Substitutions in a minibinder for a SnoaL-like domain

The starting design is a 66-residue helical minibinder modelled against a SnoaL-like domain-containing protein from Actinomycetes. All structures and changes in binding described here are predicted by computation, not measured.

Target sequence: MHPFRQAVEHRDHAAIEAMLAEDVVFTSPVAFRPYPGKAITAAILRGVVRVFTDFRYVREIESADGRDHALVFTAKVGDKEINGCDFLHFDEEGRIDDFMVMVRPFSAAQALSAAMGAQFERIAAEALAASGDTGTGAAAGDGEAAAVETGDGGEGRR

Starting design: MRLEAALRRAQRREARNGREAPKFTAFIHIYMGRLEAQGVDLDRFTDGEIEAYAREAAAVWRRLAA

A model of the two together, with the target as the first chain:
């Protein structure tokens, strides 16, 4: 089992964040523009944990060189079933430097977008607290959130 | 893009008021993602729309940074 999948299944948010490259780029399923950086990506993932219920990975596909990984998942957003895939690329140091998510069906993507939009200010605040030179060295005490693979910090597109 | 440029100008104004530039930069990206998630096409704005979004973004950021 890939370490990332293990960290998500154990809801180990610290382990998930430790696997992100500082320059990771996150592409959400509902916004076109990628999000640059670990602080933003981690905050989005925390938001998705708060939105998804009944989350589990159901299929895993790995490239021959082990650098690209596709993790298929199922979850719920409210009462809607959602299926998606986390596409992960690992850099030479074994950290995630590209994290793209696709989801289906359209109505579930709309529900995800709305739920993440409702979390926009909290996600933004968490990302700002984690960005490094804002005056406090402490992360916000947000380590209790279950780990997730997708984020939507206010990206309710389509 | 034009919206990002307008947000960067707002960032410089916020920096002159003592607020951290990297912190506002992270916010700019999250704010743009929110607009796209709402169905806004970030490549097609009137000048008025760009200014309105930049004002909203700065106002939200001040609220979060307080």

Binder helix 2 supplies most of the interface. Its Ala26, Phe27, His29 and Ile30 cover a nonpolar surface that includes target Ile40 and Phe120, while its Glu36 and Ala37 meet the target loop from Val30 to Arg33. Binder helix 3 lies beside target Glu121 and Leu128. Each trial alters the binder and is compared with the parent sequence, the best design up to that point.

1. Glu36Trp replaces a glutamate that lies along target Ala31, Phe32 and Arg33, hydrogen bonding to the backbone of the latter two. Predicted binding is reduced. The variant cannot be placed reliably, perhaps because the bulky indole fits poorly against this loop.

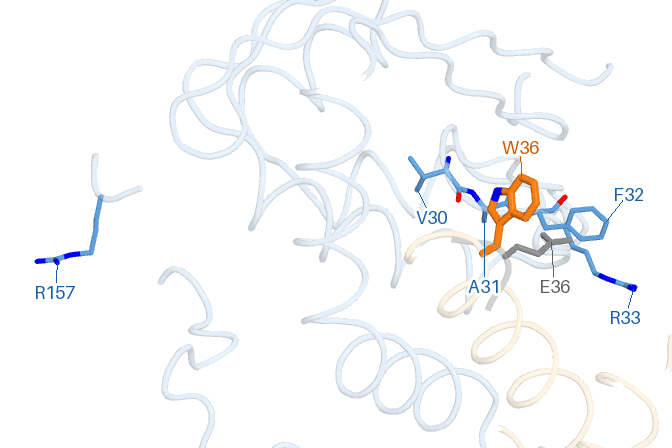
Glu36Trp, with the old side chain gray, the new one orange, and target residues including Ala31, Phe32 and Arg33 blue. Each close-up shows one of several predicted models, with close polar atoms joined by dashes; the description keeps to bonds found in a majority of the models.

2. Ile30Leu alters a helix 2 residue touching target Ile40, Phe120 and Ala124. The variant is superior by the score and becomes the parent sequence. The binder shifts, and leucine keeps those partners while adding target Tyr35 and Ile44. Branching farther from the backbone probably lets it fill this hydrophobic patch better.

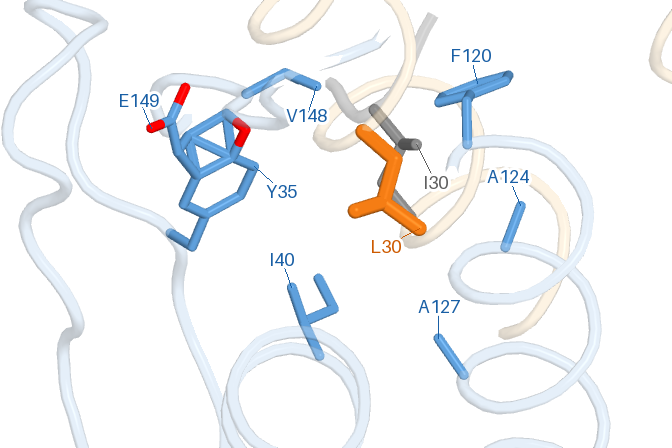
Ile30Leu among target Tyr35, Ile40, Phe120 and Ala124.

3. Leu64Lys puts a positive charge in helix 3, where leucine rests against target Glu121. The result is a large predicted loss, with no dependable binding geometry. Although lysine could in principle pair with the glutamate, nearby target Ala124, Ala125 and Leu128 probably call for a nonpolar partner.

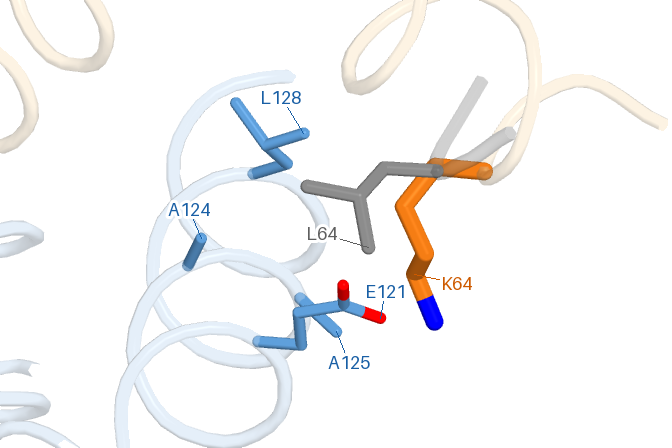
Leu64Lys with target Glu121, Ala124, Ala125 and Leu128.

4. Ala37Phe enlarges a helix 2 residue that touches target Val30 and hydrogen bonds through its backbone to target Ser113. The calculation disfavors it and leaves the binder's position uncertain. So close an approach may leave no room for a ring.

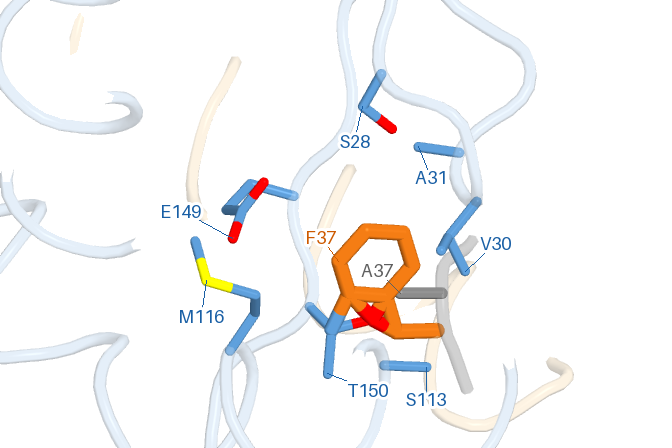
Ala37Phe near target Val30, Ser113 and Met116.

5. Gly33Ser adds a side chain where helix 2 just grazes target Ala31, Tyr35 and Thr150. Predicted binding is greatly reduced, and no reliable complex emerges. Glycine probably lets the helix sit close to the target, so a residue with little contact can still be hard to replace.

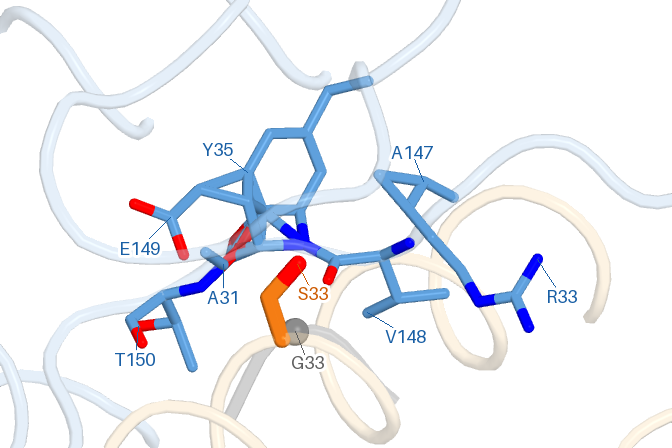
Gly33Ser near target Ala31, Arg33, Tyr35 and Thr150.

6. Phe27Gln + Ile28Glu makes adjacent helix 2 residues polar. Phe27 contacts target Phe120, whereas Ile28 has no consistent target partner. The pair is far inferior by the score, and its placement is unresolved. Lost hydrophobic contact or a disturbed binder fold could be responsible, but the two effects cannot be separated.

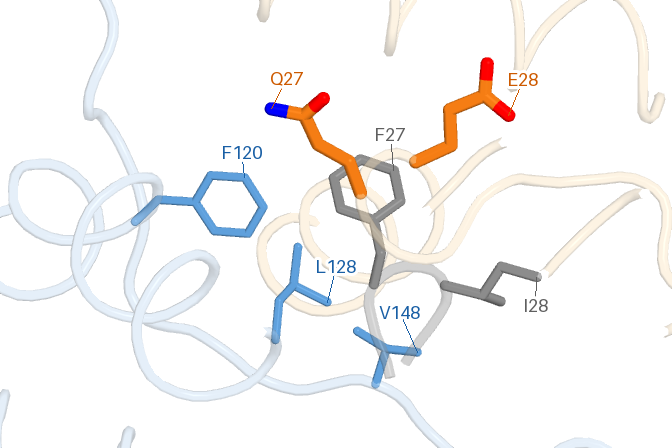
Phe27Gln + Ile28Glu with target Phe120, Leu128 and Val148.

7. Arg63Tyr replaces the helix 3 arginine that forms a salt bridge with target Glu121. A predicted loss follows. The binder moves and tyrosine only brushes the glutamate, suggesting that a neutral ring cannot stand in for the charge pair.

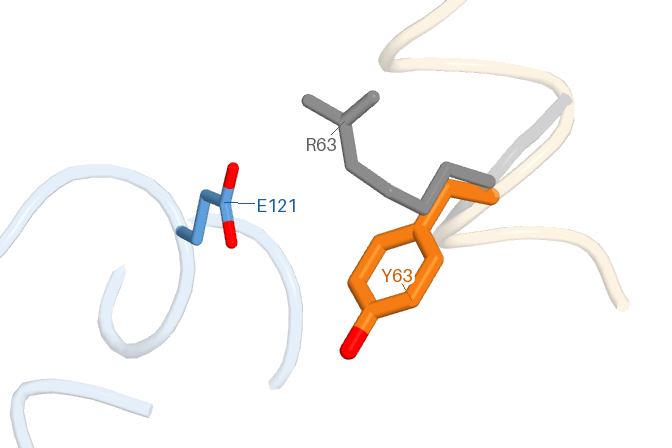
Arg63Tyr beside target Glu121.

8. Glu36Met + Leu64Val changes both contact helices. Glu36 has its hydrogen bonds to the target loop and now a salt bridge with target Arg33, while Leu64 touches target Glu121. Predicted binding is essentially unchanged, and the parent sequence is kept. In a shifted complex, methionine lies along the same loop without the polar bonds, and valine meets target Glu121, Ala124 and Ala125. Both may be tolerated, or one may offset the other.

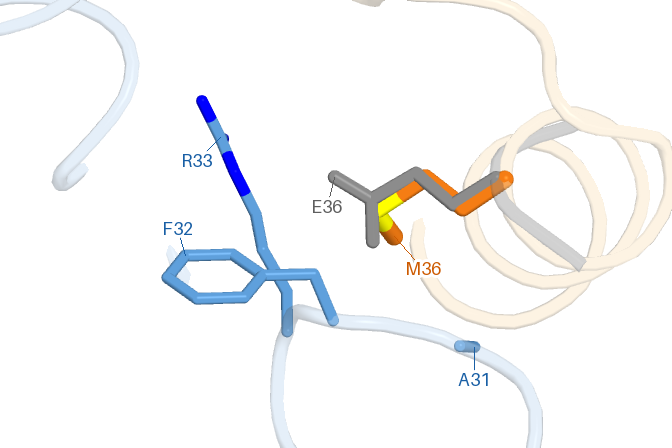
Glu36Met against target Ala31, Phe32 and Arg33.

9. Met32Glu introduces an acid on helix 2, where methionine makes only glancing contact with target Arg33. It is favored by the calculation and carried forward. The binder adjusts and glutamate forms a salt bridge with that arginine, the likely source of the gain.

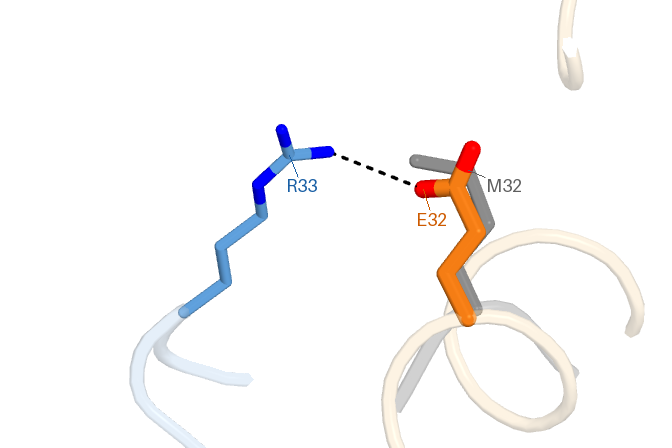
Met32Glu beside target Arg33.

10. Asn17Gln + Leu30Tyr changes a loop residue without lasting target contact and the leucine nestled among target Tyr35, Ile40, Ile44, Phe120 and Ala124. The predicted loss is large, and the variant has no well-defined placement. Tyrosine is plausibly too large and polar for that patch, although its effect is not isolated.

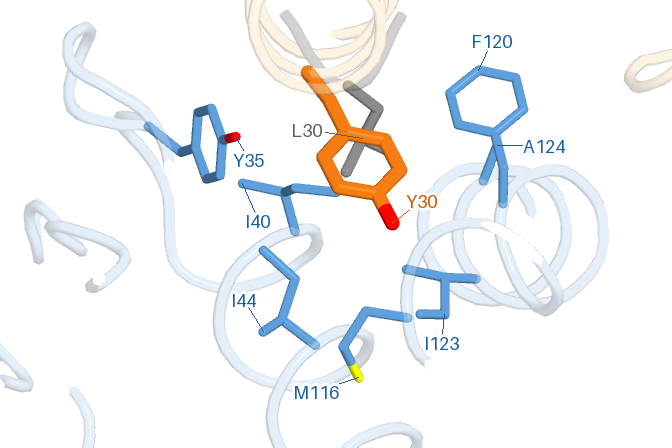
Leu30Tyr among target Tyr35, Ile40, Ile44 and Phe120.

11. Pro22Gln + His29Met alters helix 2, where proline skims target Ser131 and histidine lies against target Pro36 and Ile40. This variant is inferior by the score. Glutamine grazes target Thr136, and methionine touches target Tyr35 and Pro36. As the binder shifts, its Leu30 loses target Phe120, and its Glu36 loses packing and a backbone hydrogen bond with target Arg33. These indirect losses may explain the result.

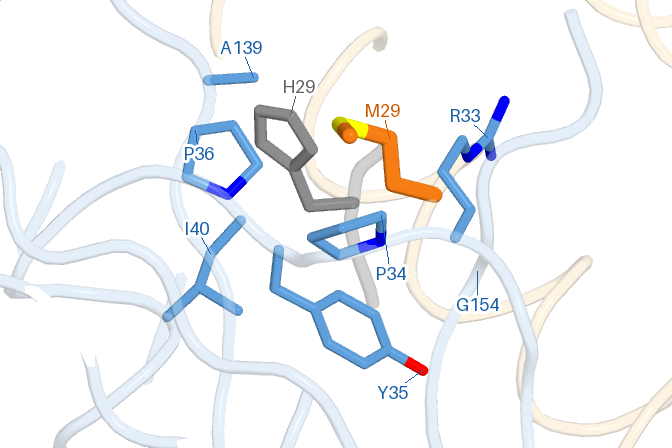
His29Met near target Tyr35, Pro36 and Ile40.

12. Arg16Tyr + Glu36Trp replaces a loop arginine with no regular target partner and the glutamate bonded to target Phe32 and Arg33. The pair is strongly disfavored by the calculation, which finds no trustworthy arrangement. Crowding by tryptophan would agree with trial 1, though Arg16Tyr may also contribute.

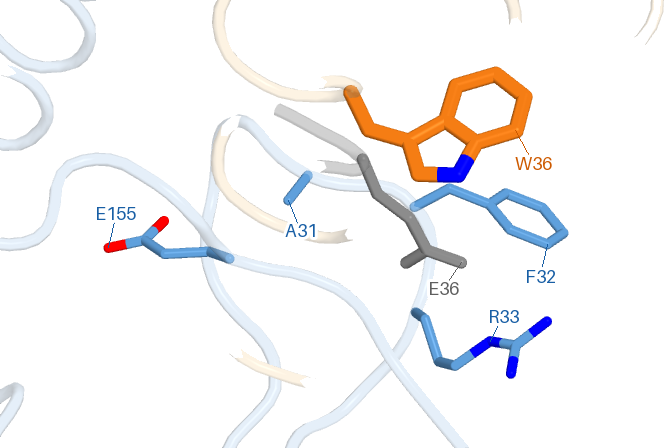
Glu36Trp with target Ala31, Phe32 and Arg33.

13. Pro22Arg + Phe27Leu replaces the proline lightly touching target Ser131 and the ring resting on target Phe120. Predicted binding is greatly improved, and both substitutions enter the parent sequence. The binder shifts so that its Arg22 and Arg19 hydrogen bond to the backbone of target Gly132, while Leu27 only brushes target Phe120, Ala124 and Leu128. Removing proline may regularize helix 2, and the smaller leucine may let it settle differently, but neither can be credited alone.

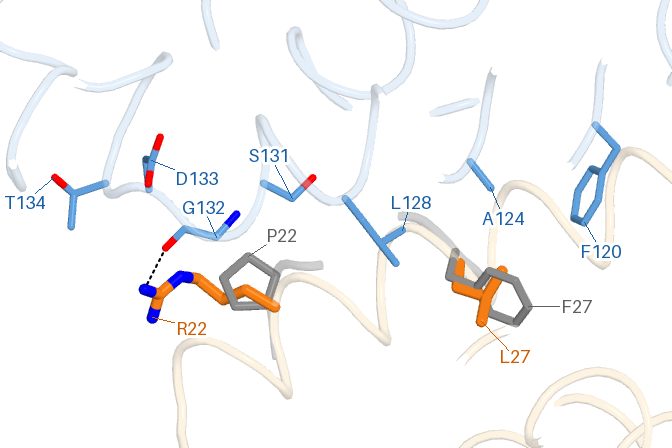
Pro22Arg + Phe27Leu with target Phe120, Leu128, Ser131 and Gly132.

14. Ala26Leu + Arg63Asn changes the alanine against target Ile40 and the arginine paired with target Glu121. The variant is far inferior by the score. Leucine still touches target Ile40, but asparagine makes no lasting contact. Binder Leu27 and Val60 move onto target Phe120, while binder Arg19 and Lys23 leave target Gly132. Both the missing salt bridge and displacement by the larger leucine could contribute.

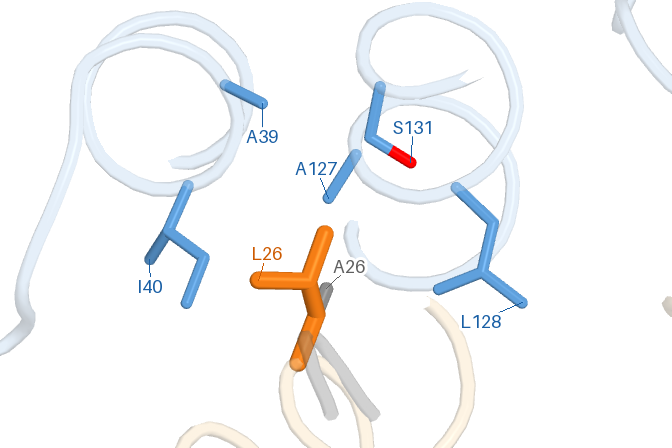
Ala26Leu near target Ala39, Ile40, Ala127 and Leu128.

15. Leu64His replaces a leucine that now lies against target Ala124, Ala125 and Leu128. Predicted binding is reduced. Histidine hydrogen bonds to target Glu121 and keeps target Ala125 but gives up the other partners. In the accompanying shift, binder Lys23 gains target Ser131 and binder Leu42 loses target Arg33. As with lysine, a polar group seems a poor exchange for nonpolar contact here.

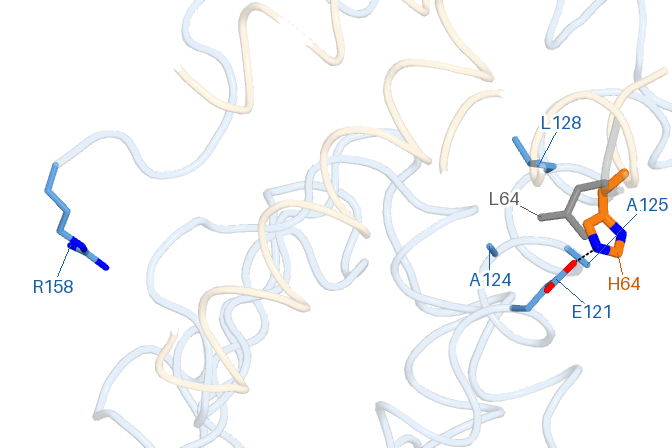
Leu64His with target Glu121, Ala124, Ala125 and Leu128.

16. Arg34Lys + Ala66Ser alters a helix 2 residue lying on target Phe120 and the terminal alanine, which has no stable target contact. The score is about level, so neither is retained. Lysine still meets target Phe120, probably through its aliphatic stem, and serine remains unengaged.

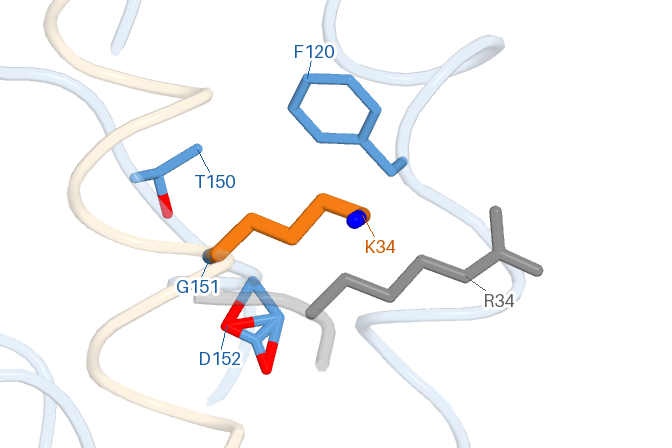
Arg34Lys near target Phe120 and Thr150.

17. Arg34His places a ring where arginine contacts target Phe120. Predicted binding is little changed, and the parent sequence stands. Histidine touches target Gly117 and Phe120, and binder Val60 also reaches Phe120, but binder Glu36 loses its salt bridge with target Arg33. Position 34 appears to accept varied side chains that can lie against the target's ring.

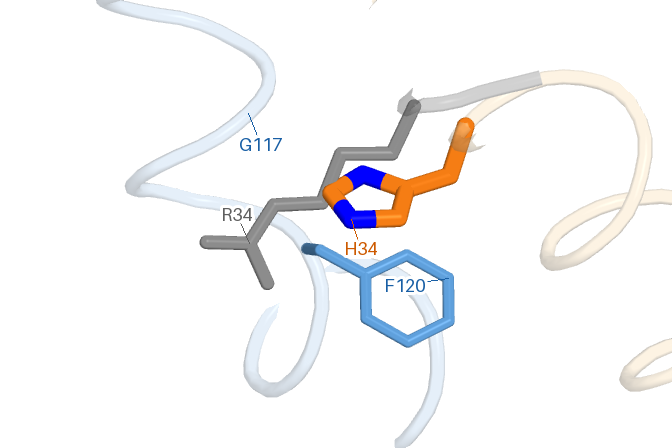
Arg34His beside target Gly117 and Phe120.

18. Glu32Met + Phe45Leu restores methionine in helix 2 and trims a loop residue. Neither Glu32 nor Phe45 has a persistent target contact in this parent sequence. The pair gives a predicted gain and is carried forward. Methionine only grazes target Arg33, Leu45 stays unengaged, and binder Leu42 slips away from that arginine. These contacts do not explain the gain, though with its salt bridge already gone, glutamate may have become dispensable.

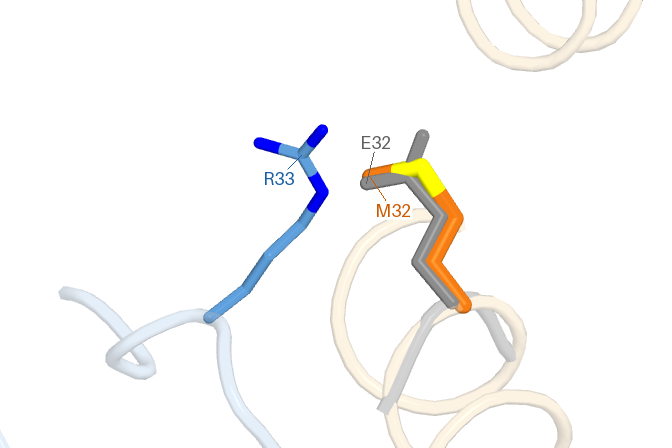
Glu32Met beside target Arg33.

19. Arg22Ser shortens a side chain now in only faint contact with target Ser131, Gly132 and Thr134. The calculation shows no clear preference, and arginine stays. Serine makes no consistent contact, which suggests that the gain in trial 13 owes more to losing proline or to Phe27Leu than to arginine itself.

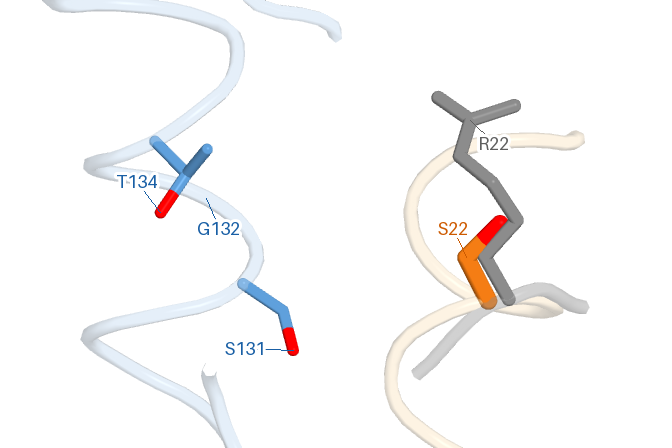
Arg22Ser near target Ser131, Gly132 and Thr134.

The best design is that of trial 18. It differs from the start by Pro22Arg + Phe27Leu + Ile30Leu + Phe45Leu, is far superior by the score, and has a confidently predicted interface.

Final design: MRLEAALRRAQRREARNGREARKFTALIHLYMGRLEAQGVDLDRLTDGEIEAYAREAAAVWRRLAA

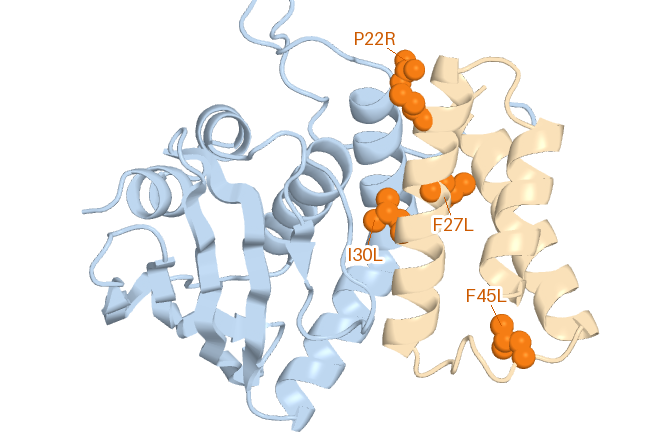
The final complex, with the target pale blue, the binder pale orange, and side chains that differ from the start as orange spheres.

Against this target, the predictions favor a closely seated helix 2, with binder Leu30 in the hydrophobic patch formed by target Tyr35, Ile40, Ile44, Phe120, Ile123 and Ala124. Binder Gly33 and Ala37 are best kept small. Binder Ala26, Leu27 and His29, and a residue other than proline at position 22, also belong to the favored pattern, though their support comes from paired substitutions. Binder Glu36 hydrogen bonds to the target loop, but methionine there is tolerated alongside Leu64Val. On helix 3, the predictions favor Arg63 opposite target Glu121 and an aliphatic residue at position 64.

Binder position 34 accepts arginine, lysine or histidine, and an acid at position 32 appears useful only while it reaches target Arg33. The predictions disfavor added bulk at binder positions 33 and 37, tryptophan at 36, loss of the positive charge at 63, polar residues at 64 and, less certainly, tyrosine at 30 or polar residues at 27 and 28.